# Designing a minibinder against a DUF3795 domain-containing protein

The target was a DUF3795 domain-containing protein.

Target sequence: MTENTVKRFPIIGACGLDCGLCPRHHTDGVSRCPGCAAKGAGEWNCGTLQRCCVQEHRLECCAQCLESDGCRSLERVMDQSIKGDSFISYLPVPANLQLIRDLGIVEAARRQDARVTFLEGLLNTHNDGRSKGFYCLAVQLLPLAELQAAVNVLSADLARIPDAKPRAAMLREAFDELASRKGLQLKLRRPKKEKVL

Starting binder: NFDFTEEELDEIYDVLYDMKMYVKHRYGVEPEDIESDKAFMDKLLKEYGDGTREDFPDKLQEMYDEDPDAFYELFKQ

Modelled complex:
Amino acid sequence: MTENTVKRFPIIGACGLDCGLCPRHHTDGVSRCPGCAAKGAGEWNCGTLQRCCVQEHRLECCAQCLESDGCRSLERVMDQSIKGDSFISYLPVPANLQLIRDLGIVEAARRQDARVTFLEGLLNTHNDGRSKGFYCLAVQLLPLAELQAAVNVLSADLARIPDAKPRAAMLREAFDELASRKGLQLKLRRPKKEKVL
Amino acid sequence: NFDFTEEELDEIYDVLYDMKMYVKHRYGVEPEDIESDKAFMDKLLKEYGDGTREDFPDKLQEMYDEDPDAFYELFKQ
């Protein structure tokens, strides 16, 4: 009986994506992704990188692969990402891969888990029914310490506001300001297509 | 007729793109290959929205309910 290898750190994608910060991971029901090669992830079609990286090489991420420099499969995924983002941004992927090369998978996963914990706090406390995607992207793209500082600065004001909608608006403004100072927009890139209604 | 503000239209386009990525990664079907099939679209919308209403705006659900052909044309873009 052959079983698929289950990753130790499914919050890190085999390709370097931030799977623990994906809106599909933070969704209830049948559309939820449990994480890259997680227990119960068998119906998700993650392409050749998960099979090669996880099943064949028994790795957590392509950054650990001795053949990753010049790897055509990884290059294809990165080339496809130029056409647009997926559920989450591809922008951090090169830095994510380098972090894993520099510090190893265990330390990278620990840092990712800290971001996931912060994100879960935002989703549990300040989600107005429309902000899940925004919070996921903000936590993906911005330094965690700066996100934490921004929330701490706002804590007294947030505590005085009983409704989640105005609290979410306040957080959006703060995170957009952080992003703006870094030359970033907190919006996923879509492929170029003309819109018709 | 469905009159969307530019802000509503942008949100709708984001939602439809997310749904296309869901079909691609969950079922391995490129968005342009999705058939205009009421049974499939009903299934997709049930799966996609069943866990959380926040991923699927009420106005877009209303559009599908009242004019599914218009929805299909929007979705296929």

Every structure and outcome here was predicted by computer, not measured in a lab.

## Trial 1

Relative to the starting binder, the first parent, D55W+Q77F seemed to leave predicted complex formation about the same. On helix 3, D55 had formed salt bridges with target R24 and K132, whereas tryptophan only rested against K132, perhaps trading charge pairing for comparable packing. Loop position 77 just grazed the target's tail with either residue. The parent was kept.

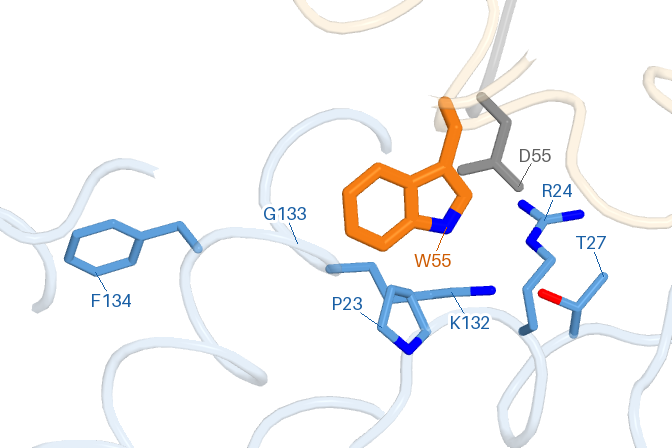
Binder D55W near target R24 and K132, with the old side chain gray, the new one orange and target residues blue. Here and below, any dashes link polar atoms that lie close in one sampled model; the discussion ignores those that don't recur across predictions.

## Trial 2

D14E+Y17K weakened predicted binding. On helix 1, D14 had paired with target K187 and R190, but glutamate kept only R190. Y17 had hydrogen-bonded to the backbone of target D85 and lain against D85, R190 and P191. Lysine retained just the R190 contact, bringing like charges together. Either change could have hurt, and both were discarded.

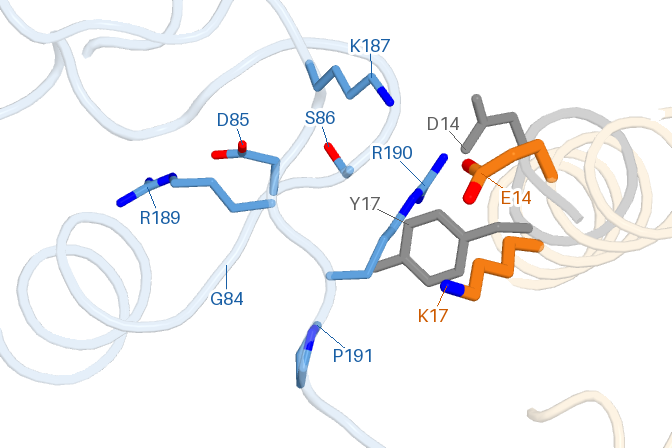
Binder D14E and Y17K near target D85, K187, R190 and P191.

## Trial 3

With M21N+E66K, the parent was outperformed as a predicted binder. Asparagine on helix 1 touched target S86 and F87 just as methionine had, and position 66 on helix 3 had no lasting target contact before or after. The contacts did not explain the gain. The pair became the new parent.

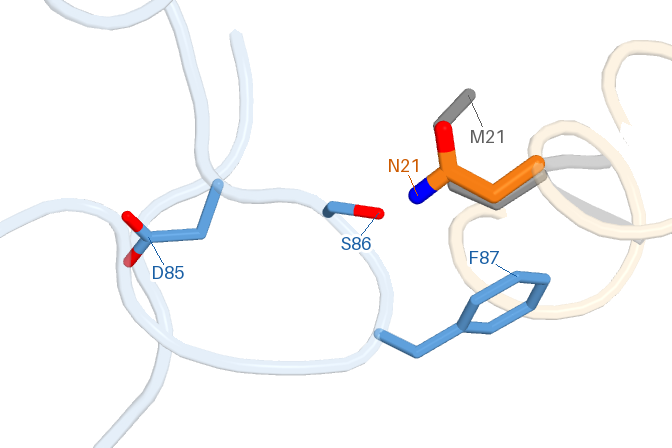
Binder M21N beside target S86 and F87.

## Trial 4

Y22V+R26Y seemed to strongly disfavor complex formation in the model. On helix 1, Y22 had spanned target S31, W44 and F87, while the smaller valine touched R24 and F87. Tyrosine at 26 kept arginine's contact with target W44 and gained a hydrogen bond to the V30 backbone, but lost the salt bridge to E43. Binder H25 also left target F87, so disrupted aromatic packing was a plausible cause. The parent stayed.

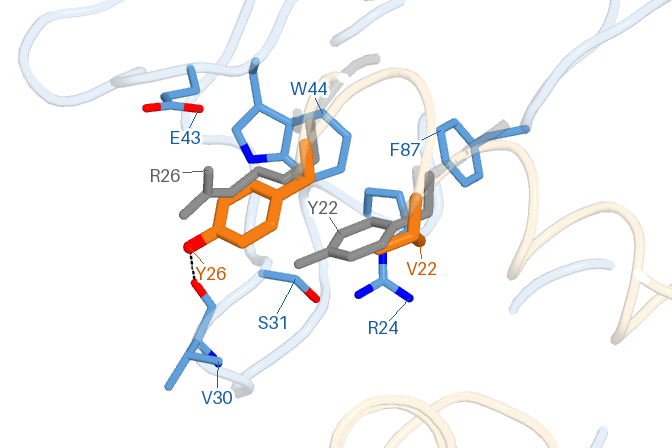
Binder Y22V and R26Y near target S31, E43, W44 and F87.

## Trial 5

Y13I+E54Q strengthened predicted binding. On helix 1, isoleucine kept tyrosine's contact with target R190 but gave up its backbone hydrogen bonds to target E194 and V196. On helix 3, glutamine lost E54's interactions with target N127, G129 and K132. The binder shifted, however, bringing its D58 and Q61 against target R130, with D58 forming a salt bridge. That new seating may have outweighed the losses. Both substitutions were carried forward.

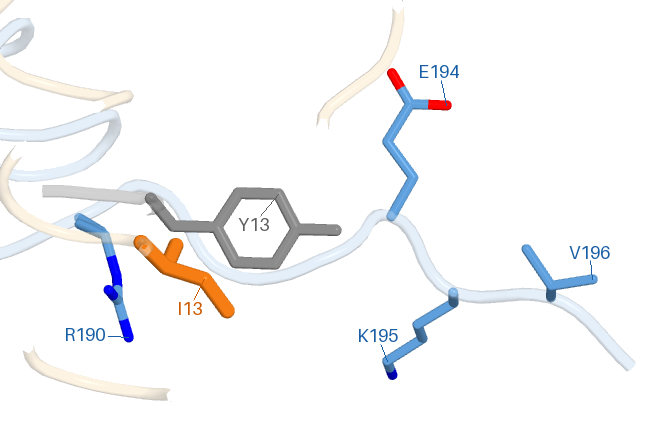
Binder Y13I near target R190, E194 and V196.

## Trial 6

Against Y17E+H25F+R26K+E62Q, the parent was predicted to be by far the better binder, and was retained. Glutamate at 17 lost tyrosine's contacts with target D85 and P191. Phenylalanine at 25 kept the backbone pairing with target N45 but could not supply histidine's side-chain hydrogen bond. K26 gained a salt bridge to target E43, and position 62 moved from target R130 to G129. The losses at 17 and 25 were the likeliest costs.

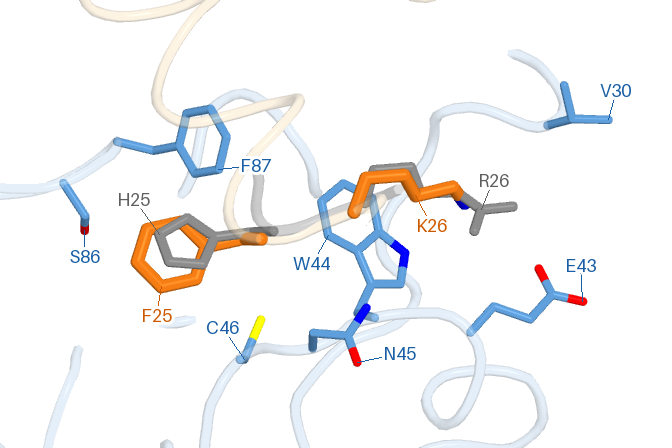
Binder H25F and R26K near target E43, W44, N45 and F87.

## Trial 7

Relative to the parent, Y17E+P68V appeared to disfavor predicted complex formation. E17 still touched target R190 and P191 but lost D85, suggesting that an acid beside an arginine could not replace tyrosine's ring and hydroxyl. On helix 4, valine lost proline's contact with target S31. The binder also shifted, separating its D58 from target R130. Neither substitution was kept.

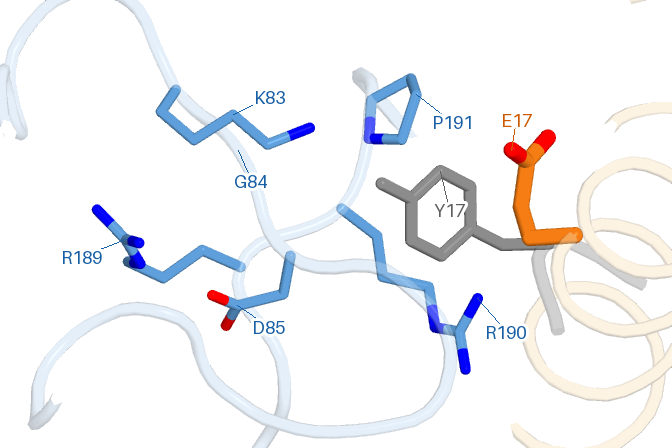
Binder Y17E near target D85, R190 and P191.

## Trial 8

I13S+D18Y+H25D+E62K weakened modelled binding. Serine at 13 hydrogen-bonded to target R190 in place of isoleucine's packing, and Y18 touched target L188 rather than F87. D25 kept the backbone pairing with target N45 but, like phenylalanine, lost the side-chain hydrogen bond. K62 remained against target R130, now with matching charge. No single cause could be separated out, and the parent stood.

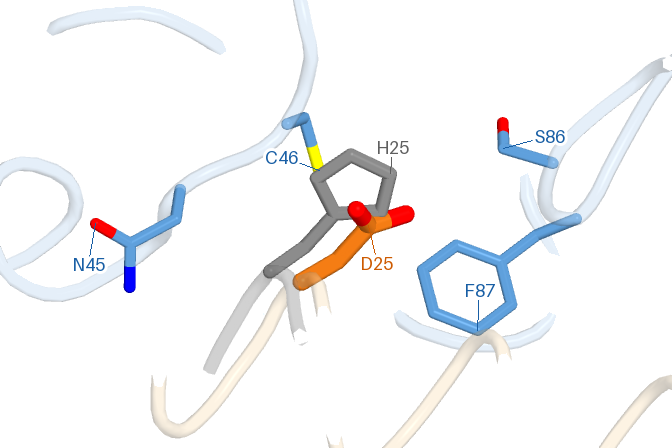
Binder H25D near target N45, C46 and F87.

## Trial 9

With D10E+Q61V, the parent remained the better predicted binder. D10 on helix 1 had bridged target K187 and R190, but the longer glutamate paired only with R190, echoing D14E. Valine on helix 3 touched target R130 as glutamine had, although binder E62 lost that contact. Aspartate's shorter reach may have suited the basic pair better. Both substitutions were dropped.

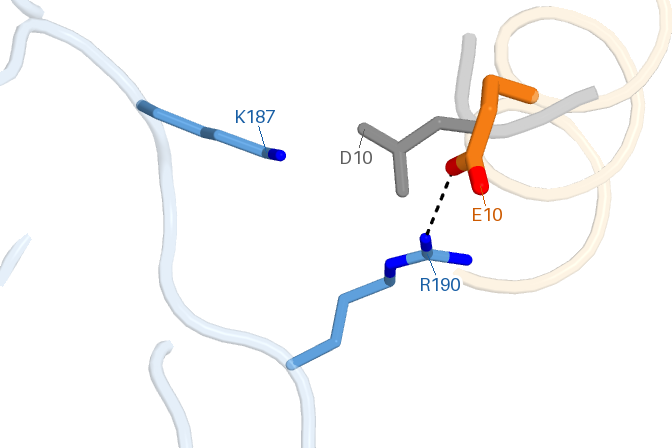
Binder D10E near target K187 and R190.

## Trial 10

Y22W+R26K seemed to sharply disfavor complex formation in the prediction. Tryptophan kept tyrosine's contacts with target R24 and W44, but touched S31 instead of F87. Lysine exchanged arginine's contact with target W44 for an E43 salt bridge and a hydrogen bond to the V30 backbone. Those polar gains apparently could not replace the packing against target aromatics. The parent was unchanged.

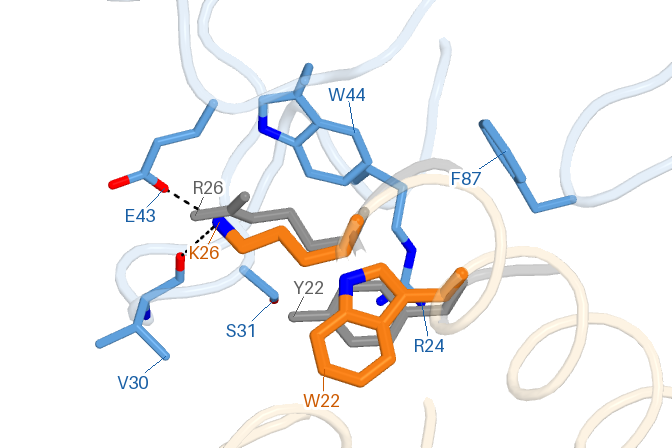
Binder Y22W and R26K near target V30, E43, W44 and F87.

## Trial 11

D18I+Y22L+D58Q+D65W greatly weakened predicted binding. In the parent, D18 and Y22 had met target F87, Y22 also R24 and W44, D58 target R130, and D65 target K132. The variant docked differently, and none of the new side chains held a target contact. Removing an aromatic and three acids together probably cost too much complementarity, so the parent stayed.

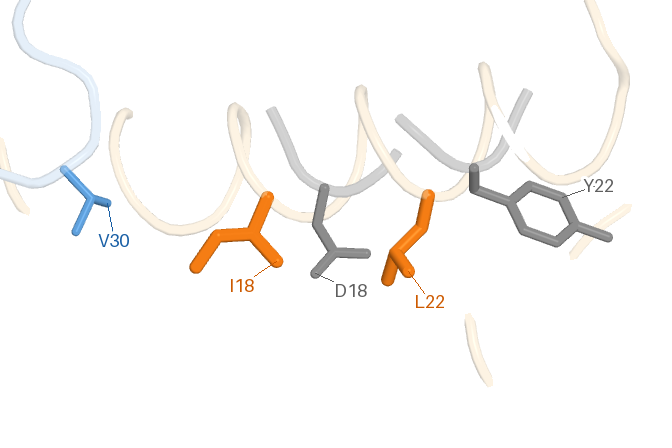
Binder Y22L and D18I near target V30, with the old binder laid onto the new pose.

## Trial 12

Against D14S+D18N+N21P+Y64F, the parent was predicted to bind far better, and was kept. The variant could not be placed reliably, so its contacts were unknown. Serine removed the charge that had paired with target K187 and R190, while positions 18 and 21 had touched target F87. Proline lacks a backbone NH and may have distorted helix 1. Y64 had only brushed the target.

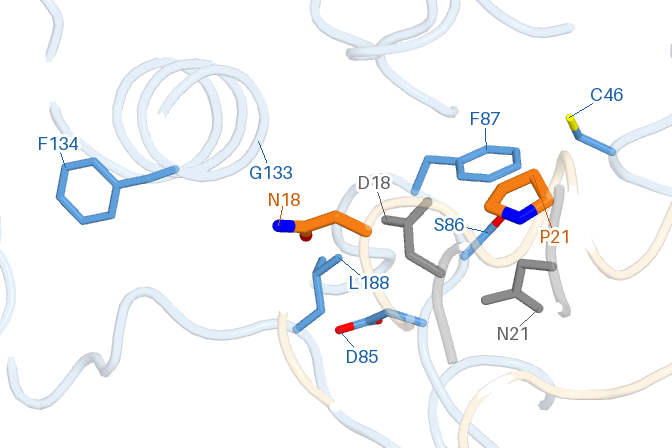
Binder N21P and D18N near target S86 and F87, with the variant laid onto the parent's pose.

## Trial 13

Relative to the parent, Q61E+D65E appeared to strongly disfavor modelled complex formation. On helix 3, E61 added a salt bridge to glutamine's contact with target R130. E65 formed salt bridges with target R24 and K132, where aspartate had simply touched K132. Binder E62 left target R130, but the contacts offered little explanation for so large a drop. The pair was discarded.

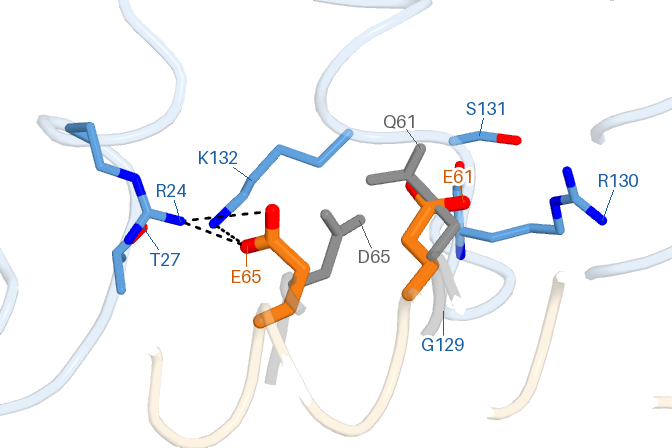
Binder Q61E and D65E near target R24, R130 and K132.

## Trial 14

R26K+D33E+S36I+P57L strengthened predicted binding. Lysine preserved arginine's contact with target W44, and loop position 33 stayed out of contact. Two positions newly met the target: loop residue I36 against V196, and L57 on helix 3 against R130. Binder E11 and Q54 also engaged target R130, and binder K20 paired with target E194. The added hydrophobic packing plausibly helped, though no substitution was tested alone. All four entered the parent.

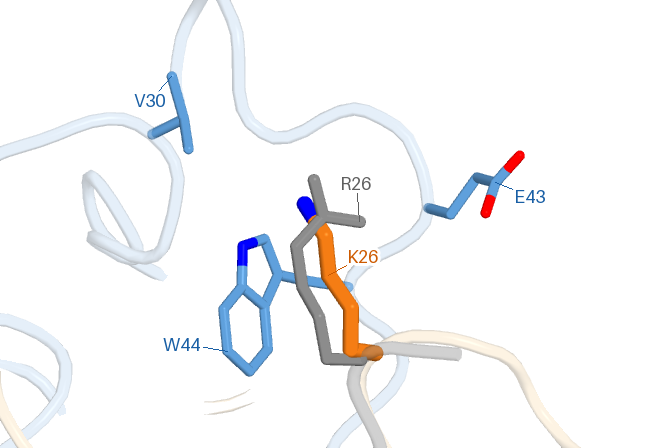
Binder R26K near target E43 and W44.

## Trial 15

With D14R+D58E, the parent was much the better predicted binder. Arginine at 14 lost aspartate's salt bridges to target K187 and R190, as charge reversal would suggest, and only skimmed R190. E58 kept D58's salt bridge to target K165 but lost R130. Both basic patches thus lost a partner, the probable cost, and the parent was retained.

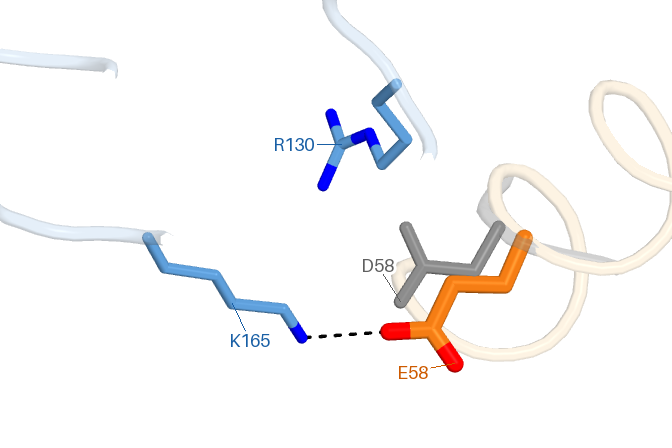
Binder D58E near target R130 and K165.

## Trial 16

D10E+K26N seemed to heavily disfavor predicted complex formation. The binder shifted, E10 lost aspartate's salt bridge to target K187, and N26 lost lysine's contact with target W44. Asparagine may have been too short to lie along that ring. Binder H25 also left target C46. Neither substitution was adopted.

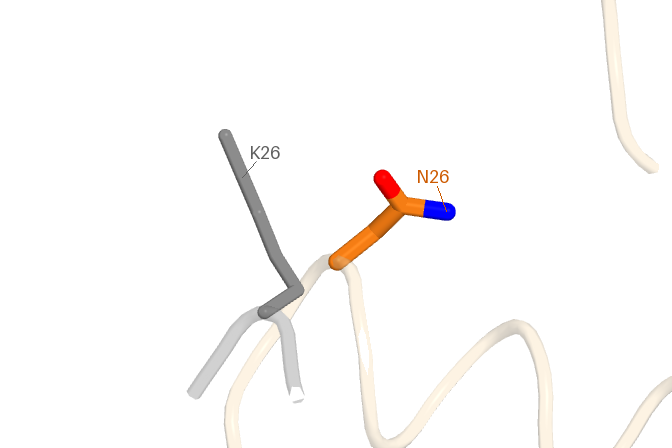
Binder K26N, with the old binder laid onto the new pose and no target residue close enough to draw.

## The final design and what the target wants

The best design came from trial 14 and carried Y13I+M21N+R26K+D33E+S36I+E54Q+P57L+E66K. It was predicted to bind far better than the start, with a confidently modelled interface.

Final binder: NFDFTEEELDEIIDVLYDMKNYVKHKYGVEPEEIEIDKAFMDKLLKEYGDGTRQDFLDKLQEMYDKDPDAFYELFKQ

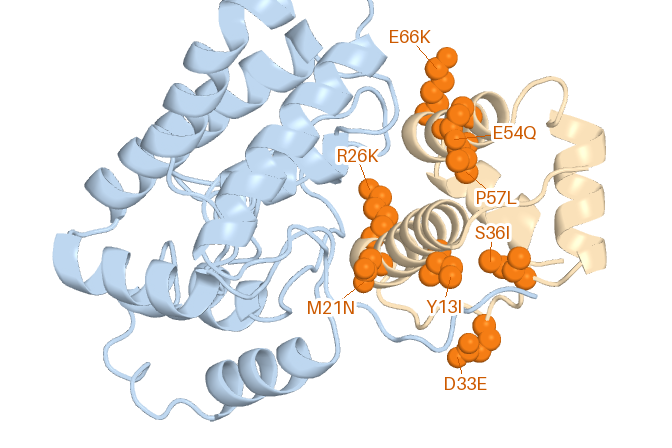
The final complex, target pale blue and binder pale orange, with side chains that differ from the start as orange spheres.

Because substitutions always came in groups, preferences at single positions are inferences. On binder helix 1, the predictions favored short acids at 10 and 14 facing target K187 and R190, and tyrosine at 17 to cover R190 and P191 while hydrogen-bonding to the D85 backbone. Around target W44, N45 and F87, they favored binder Y22, H25 and a long side chain, lysine or arginine, at 26.

On helix 3, they favored aspartate at 58 for target R130 and K165, with binder Q54, L57 and Q61 around R130, and aspartate at 65 by target T27 and K132. Isoleucines at binder 13 and 36 supplied hydrophobic contact with target V196.

The predictions argued against lengthening those aspartates to glutamate, putting positive charge at 14 or 17, replacing Y17, Y22 or H25, and placing proline within helix 1. Extra salt bridges alone did not reliably improve predicted binding.